# Designing a minibinder for a Streptomyces exo-alpha-sialidase

A methionine on a loop of the target, with binder side chains gathered around it, is the landmark of this site. The target is a Streptomyces exo-alpha-sialidase, possibly just one domain of it, and the binder is a 74-residue minibinder.

Target sequence: MVATAAQDAWAVGDENNEPVVMRWRGGTWTGVEVPGQLGLNSLRVVAASGPGDVWVFGAAGLAGGQESRAARWNGSQWTPAWREPNSLVDAATVAGPGDVWVAARRRGGDGTCRSFLRHHTAAGWSAVALPSVVCVHAMHALSPRDVWAVGESRGRPVTLHWDGRRWRTVPLPPAVAGPTGELRGLAAQSPTQLWAVGRTGRMGGAVGPVAVRWDGHRWVSVVGSGVAGKFVNAAADGHGGVFVSAFSASGDDLVFHYDGQKWSSEHVASDHSITGLAVIPGTSQVVAVGVCCEGYDEDTSGKIWMRR

Starting binder: MKRVVVPAGKEVRVELNLNPGTLVRSVSVRSDSPDVAWEYDIYSDVLKIENDSPTDEDVLFEIEPKPGRRFYGV

Here is the predicted structure of the unmutated complex.
Amino acid sequence: MVATAAQDAWAVGDENNEPVVMRWRGGTWTGVEVPGQLGLNSLRVVAASGPGDVWVFGAAGLAGGQESRAARWNGSQWTPAWREPNSLVDAATVAGPGDVWVAARRRGGDGTCRSFLRHHTAAGWSAVALPSVVCVHAMHALSPRDVWAVGESRGRPVTLHWDGRRWRTVPLPPAVAGPTGELRGLAAQSPTQLWAVGRTGRMGGAVGPVAVRWDGHRWVSVVGSGVAGKFVNAAADGHGGVFVSAFSASGDDLVFHYDGQKWSSEHVASDHSITGLAVIPGTSQVVAVGVCCEGYDEDTSGKIWMRR
Amino acid sequence: MKRVVVPAGKEVRVELNLNPGTLVRSVSVRSDSPDVAWEYDIYSDVLKIENDSPTDEDVLFEIEPKPGRRFYGV
């Protein structure tokens, strides 16, 4: 999910081997048609530099033979933008018009996640090396020379930064860097206010949520929320705080808010999975998307939740 | 029901190879060891199975697919 301007937001997904695009404009969600000629069967990632520069990433083909594809929205039309055989896109971000980073992995590997990067500029697409073997879960660009990526490396949380010339690993606090864990969500307000969230611990052991904040110079641990489980998505609140989605140990979906001083929470659903979270720029309006339980009379599968 | 061996102290990642737009209604995982944990990653359609025991574990799993709509990003 991406929010591009006040009262403008985009949600992507799939249904019955078809891509789904929904757009929030001035109080309502409406469908955006994705032409069949693009060959997309699913959309997994959306990123934008503005309402006239939206990039969507997804899959073409059937199970076991899928390739990744992207399409670009110019304000009125979709055009094909990229394809990558035998791959899955995990994250993408737009650093400026036509400046796009993609983190992807090969399908059918040995069960380990090893991400590779693609970078689009006016010169076209190129491959750019990561400094080590990592699995990238989220990316956020602040500018062409200020791009962040987060994930895991050899079972431990990792953050990476692009300064316009190279990617490098950026240190995390010892309490986050030492234990087994991963970072899953990344949100940015400014070059001196970023948030990365995830978990520490192994799946079969003591698992705790993780939040760190970038102050312009270093990642600093945020005081714990008291929640068992893990954080997944993050969206900056526009006021020095962050919204995060959490998967609790009981299986409930929760949204937490750190206002810069303290945590608060809201229960969203017992049988949903939140897969995307954003705040509409210039507002306090939170949007969450995900998968809802089948069989409820009032709702279809696939949900968009909004909070004031 | 499918079977996977998860080596002692390791994690295995199983690509489910679902058609686009296929949801996972439920995952059933069986193991004799309480030190086996699992997680389904909806973003990649990968089932992760972690074995914290000192022995290799035979793990059985079954996926219940369903048609439906889902959103991934916003």

Every structure here is predicted, and every binding outcome is computed from those structures rather than measured.

At the start, the binder's middle strands lie against that methionine, Met203, while its C-terminal strand pairs with the target's backbone at Val12 and Asp14. Each mutant is made from the best design so far and compared with it.

## The binder's loops and their surroundings

What's the verdict on S44F?

Prediction: Favourable, binding improves. The binder's loop residue Ser44 only grazes the target. Phe44 rests against target Asp90, His137 and Arg184, and its backbone hydrogen-bonds to target Arg105. The ring probably fills space that serine leaves empty, outweighing the loss of a hydrogen bond from binder Tyr43 to target Asn233. S44F is carried forward.

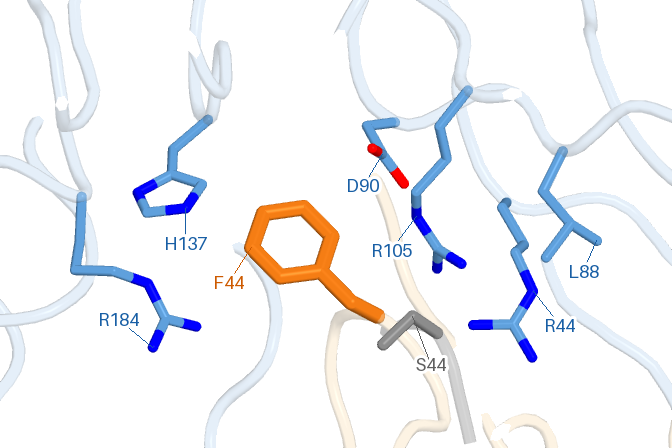
S44F, with the old side chain in gray, the new one in orange and target residues, including Asp90, His137 and Arg184, in blue. In every panel, a dashed line is a polar contact in that particular model; the text goes by what most predictions agree on, which may be fewer bonds.

Would ordering G21L give me a better binder than I have now?

Prediction: No, a far worse one. Binder Gly21 sits in a loop, lightly brushing target Asp14, Asn17, Asn41 and Ser42. The mutant cannot be placed reliably, so its contacts are unknown. Leucine may be too bulky here, or the loop may need glycine's backbone freedom.

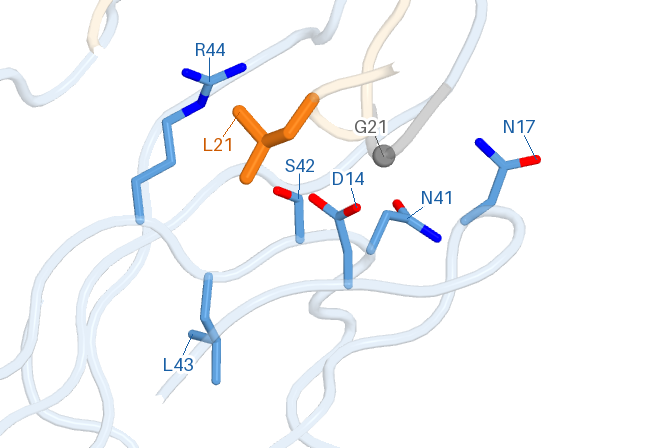
G21L laid onto the earlier design's pose, near target Asp14, Asn17, Asn41 and Ser42.

Is K66L better, worse or the same as the best design so far?

Prediction: Far worse. Binder Lys66, on a strand, lies against target Thr300 and hydrogen-bonds to it. A leucine side chain cannot form such a bond, which may contribute, but the mutant's position is too uncertain to confirm the cause.

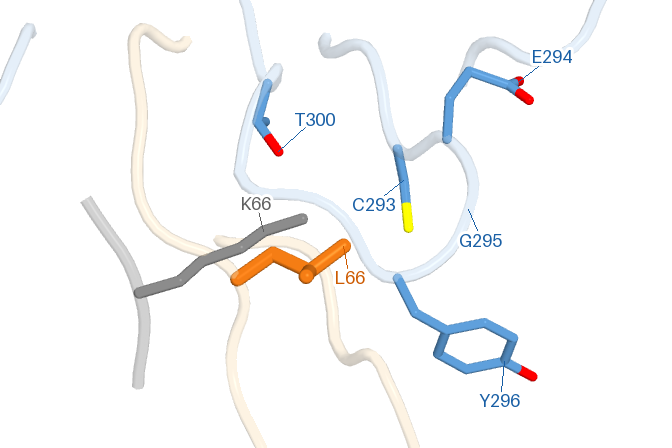
K66L beside target Tyr296 and Thr300.

Is the P20D mutant a weaker or stronger partner for the target?

Prediction: Weaker, it appears. The binder's loop residue Pro20 nestles among target Asn41, Ala59, Gly61 and Leu62. With aspartate, no dependable binding arrangement emerges. The mutation plausibly loosens the loop and puts a charge against a largely nonpolar patch.

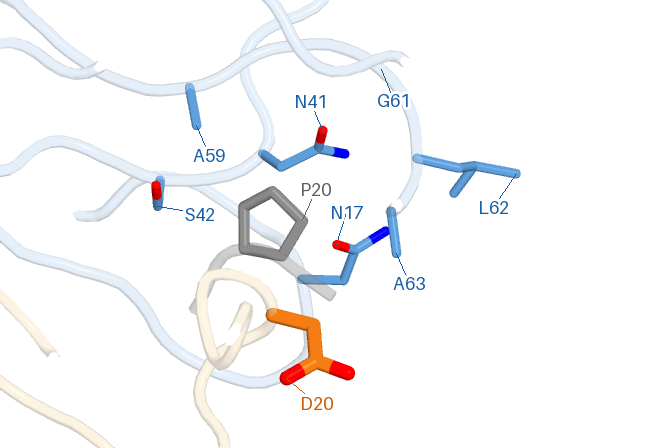
P20D among target Asn41, Ala59, Gly61 and Leu62.

Any binding penalty from G21S?

Prediction: Yes, a large one. Even a small side chain in place of binder Gly21, near target Asn41 and Ser42, leaves the complex uncertain. Since serine and leucine both fare badly, the loop probably needs a shape or a close approach that glycine allows.

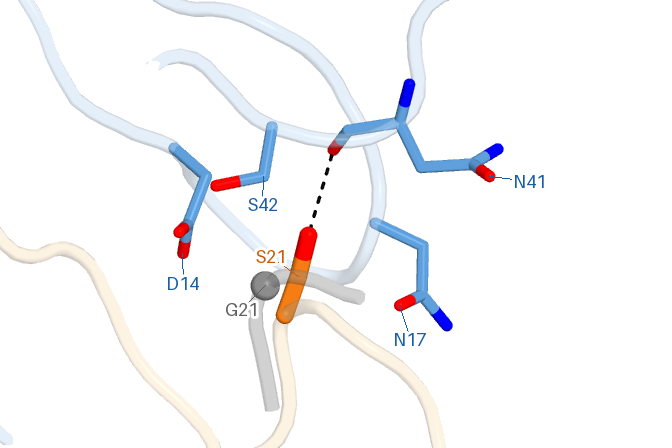
G21S near target Asp14, Asn17, Asn41 and Ser42.

What is the net effect of D52L on binding?

Prediction: Essentially none. The binder's loop residue Asp52 forms a salt bridge with target Arg202, whereas Leu52 leans on target Gly204. The new packing may roughly repay the lost charge pair, or neither may matter much. Asp52 stays.

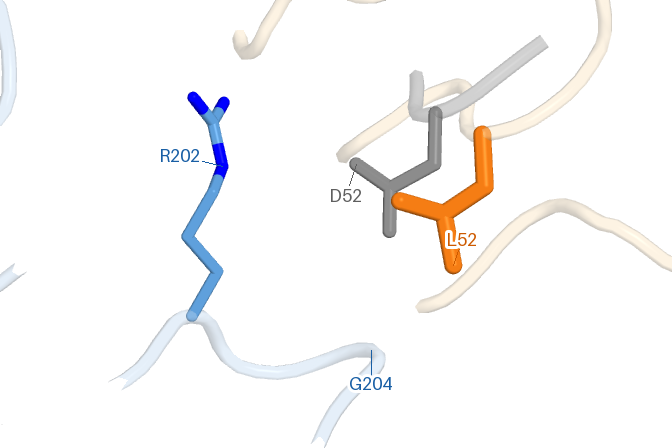
D52L beside target Arg202 and Gly204.

## The binder's N-terminal and C-terminal segments

What's the verdict on R13W?

Prediction: Favourable, with stronger binding. Binder Arg13, on a strand, hydrogen-bonds to target His137 but sits close to the like charge of target Arg105. Trp13 gives up that bond and lies against target Arg105 and Cys135, keeping the contact with Cys113 and the backbone bond to Gly111. Replacing repulsion with a broad, neutral ring probably explains the gain. R13W joins S44F.

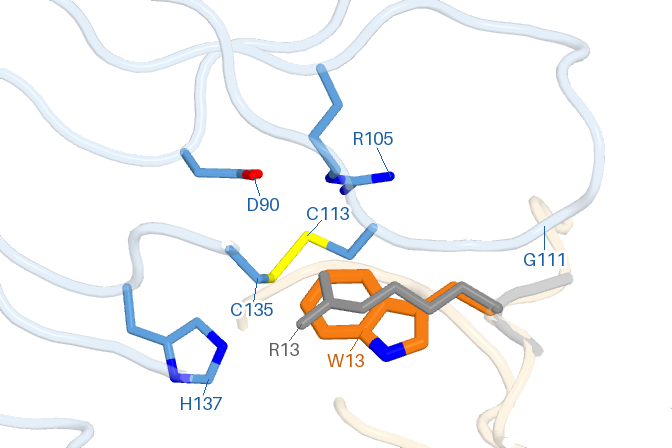
R13W among target Arg105, Cys113, Cys135 and His137.

Would ordering G68P give me a better binder?

Prediction: No, a much worse one. Binder Gly68, in the loop before the C-terminal strand, hardly meets the target. Pro68 reaches target Thr300, but binder Pro20 loses target Asn41 and Leu62, and binder Phe44 loses target Arg184. These distant losses suggest that proline's constrained backbone shifts how the whole binder sits.

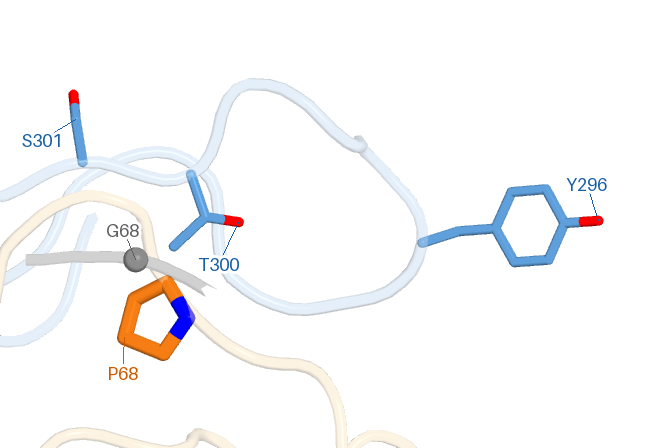
G68P near target Tyr296, Thr300 and Ser301.

Is N17L better, worse or the same for binding the target?

Prediction: Worse. The binder's loop residue Asn17 hydrogen-bonds to target Arg107, while leucine only skims that residue, Ala63 and Gly64. Binder Glu15 also loses its bond to the backbone of target Gly108. Polar contacts seem to be surrendered for very little packing.

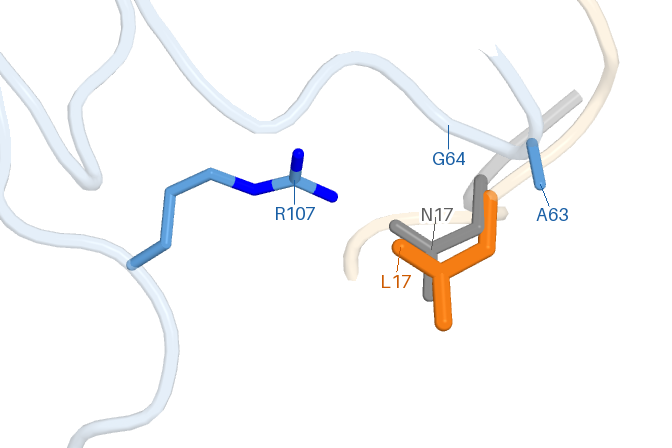
N17L near target Ala63, Gly64 and Arg107.

Does R70G make a weaker or stronger partner?

Prediction: Much weaker, it appears. Binder Arg70, on the C-terminal strand, forms a salt bridge with target Asp14 and lies against target Val291. Glycine keeps only the backbone bond to Asp14. Besides removing the side-chain contacts, it probably makes the strand less stable.

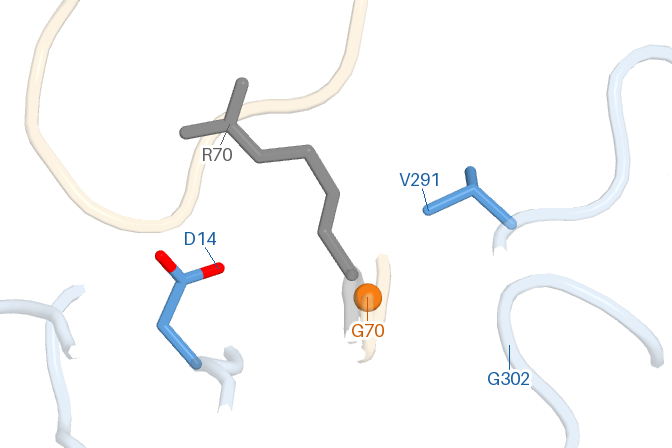
R70G beside target Asp14, Val291 and Gly302.

## The target's methionine loop

Any binding penalty from A37N?

Prediction: None, and no bonus either. Binder Ala37, on a middle strand, touches target Met203. Asparagine keeps that contact and also reaches target Gly204. A modest, neutral side chain apparently fits without adding much, so Ala37 stays.

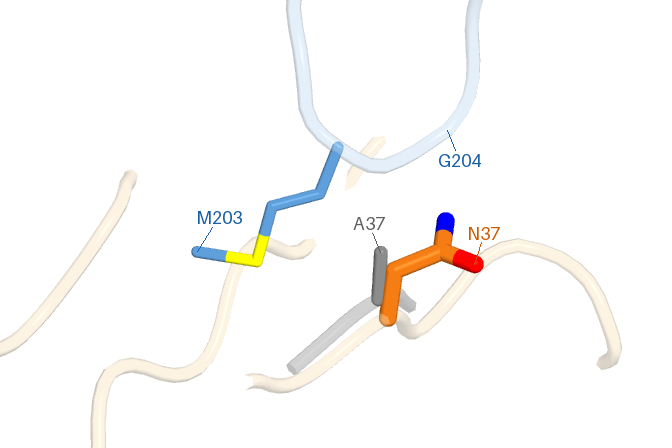
A37N beside target Met203 and Gly204.

What is the net effect of A37E?

Prediction: A large net loss in binding. Where alanine meets target Met203, glutamate gives no trustworthy model of the complex. Because asparagine is tolerated, the extra length or the negative charge is the likely cause, though the two cannot be separated.

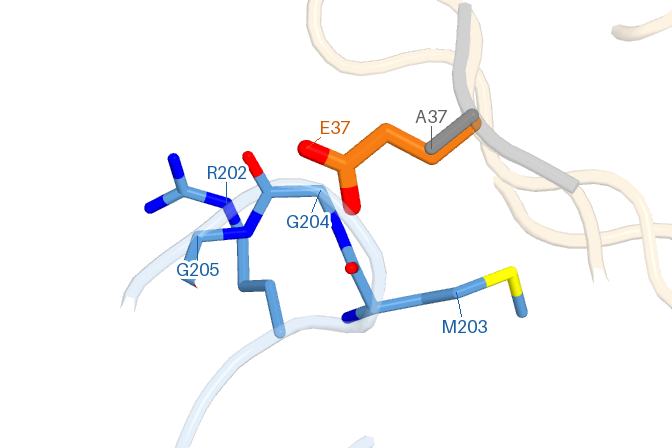
A37E laid onto the earlier design's pose, near target Arg202, Met203 and Gly204.

## The binder's second strand and adjoining loop

What's the verdict on W13F?

Prediction: Unfavourable, with weaker binding. Binder Phe13 meets the same target residues as tryptophan: Arg105, Gly111, Cys113 and Cys135. The local contacts therefore do not explain the drop. The smaller ring may cover the patch less fully, and elsewhere binder Phe44 loses touch with target Arg184.

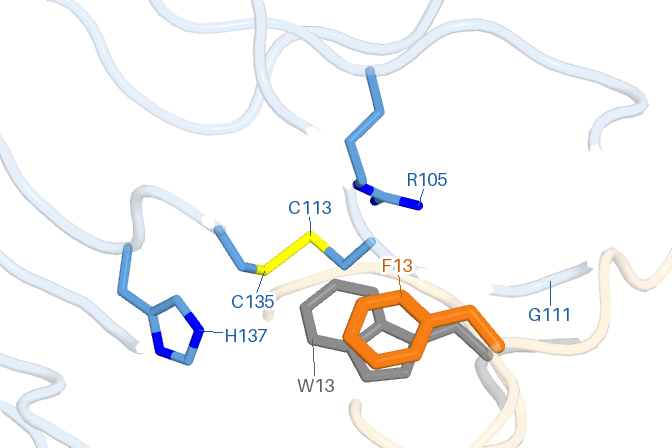
W13F among target Arg105, Cys113 and Cys135.

Would ordering N19W give me a better binder than the best design so far?

Prediction: No, a worse one. The binder's loop residue Asn19 rests on target Leu62 and hydrogen-bonds to the backbone of target Ala63. Tryptophan lies against target Asn17 and Ala63 but loses that bond, and binder Pro20 also parts from target Leu62. Bulk seems a poor substitute for a well-placed amide.

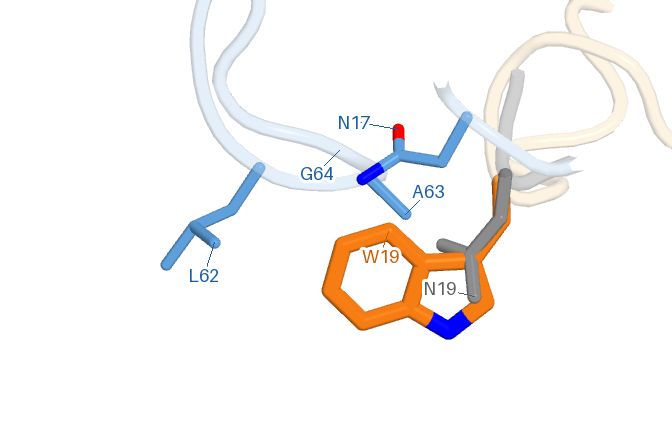
N19W near target Asn17, Leu62 and Ala63.

## The binder's tail and central hairpin

Is V74Q better, worse or the same as the best design so far?

Prediction: Better. The binder's terminal Val74 sits against target Leu277, Val287, Val289 and their neighbours, whereas Gln74 makes only glancing contacts, including target Met1 and Val45. The tail rearranges: binder Tyr72 gains a backbone bond to target Met1, and binder Gly73 switches its backbone partner from target Val12 to Thr275. The gain may come from this repositioning, since glutamine's own contacts do not explain it. V74Q is carried forward with S44F/R13W.

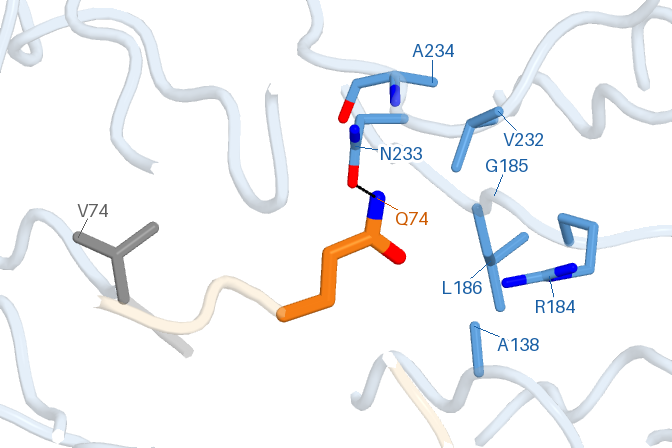
V74Q, with the old binder laid onto the new pose, near target Ala138, Arg184 and Asn233.

Is the Y43I mutant a weaker or stronger partner?

Prediction: Stronger, it appears. The binder's loop residue Tyr43 touches target Val232 and Thr275, with a hydrogen bond to target Asn233 and a backbone bond to target Arg44. Ile43 retains only the Thr275 contact, so the contacts do not account for the gain. A compact, branched side chain may simply suit this turn. Y43I is kept.

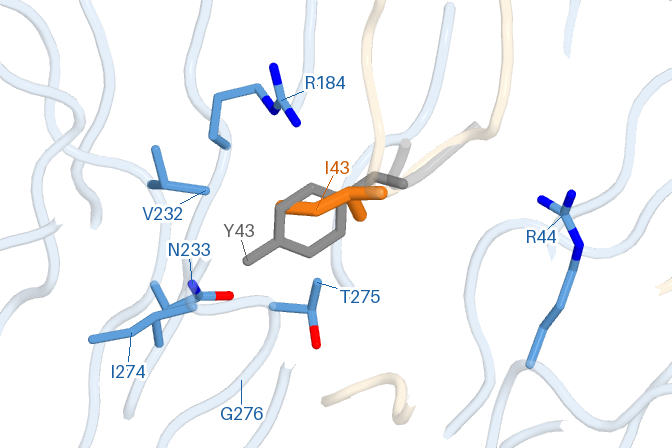
Y43I near target Arg44, Val232, Asn233 and Thr275.

Any binding penalty from D41E?

Prediction: Yes, a heavy one. Binder Asp41, on a middle strand, forms a salt bridge with target Arg184. Glu41 keeps it and adds another with target Lys230, but binder Pro20 loses target Gly61, and binder Gly68 loses its backbone bond to target Asn16. The longer side chain may nudge the binder out of place, though the contacts leave the size of the loss unexplained. Asp41 stays.

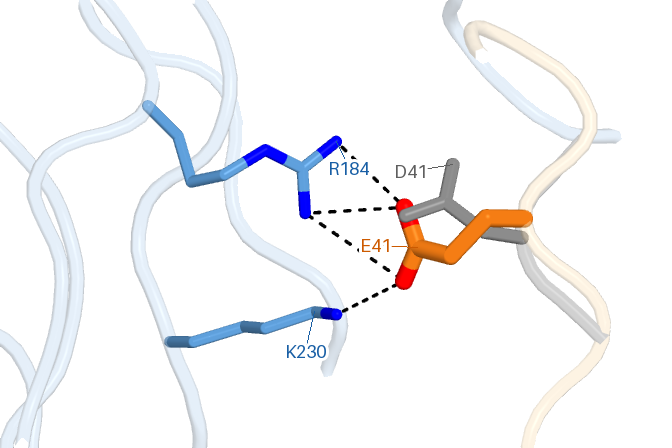
D41E beside target Arg184 and Lys230.

## The whole interface

The best design overall is R13W/Y43I/S44F/V74Q. Its interface is modelled with confidence, and it is predicted to bind far better than the starting design.

Final binder: MKRVVVPAGKEVWVELNLNPGTLVRSVSVRSDSPDVAWEYDIIFDVLKIENDSPTDEDVLFEIEPKPGRRFYGQ

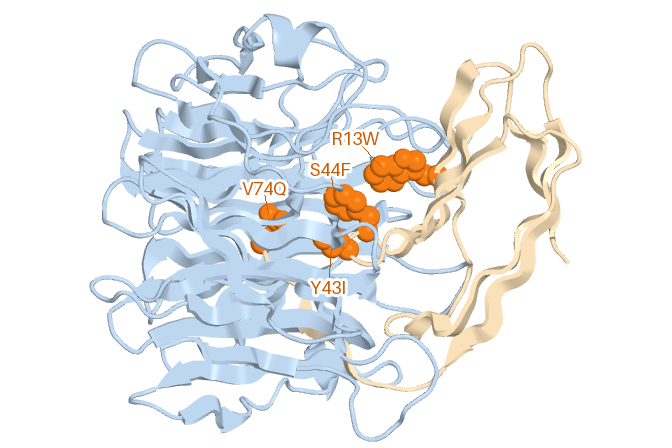
The final complex, with the target in pale blue, the binder in pale orange and the side chains of R13W/Y43I/S44F/V74Q as orange spheres.

What does this target want from a binder?

The predictions favor large aromatic side chains at two binder positions: Phe44 against target Asp90, His137 and Arg184, and Trp13 against target Arg105, Cys113 and Cys135, where phenylalanine and arginine both do less well. They also prefer isoleucine to tyrosine at binder position 43, and glutamine to valine at 74, for less evident reasons.

In the models, the binder's C-terminal strand pairs with the target's backbone, and its Phe71, never mutated here, sits among target Val20, Met22, Val289 and Ile304. The predictions favor keeping binder Arg70 on that strand, along with the hydrogen-bonding Asn17 and Asn19, Lys66, and the short acidic Asp41 facing target Arg184. Binder positions 37 and 52 accept asparagine and leucine respectively, without predicted benefit.

They disfavor replacing the binder's loop residues Pro20, Gly21 and Gly68, putting glutamate at 37 or 41, and exchanging the polar side chains at 17, 19 or 66 for hydrophobic ones. Extra contacts alone are a poor guide: a mutant can add a salt bridge and still be predicted to bind far worse.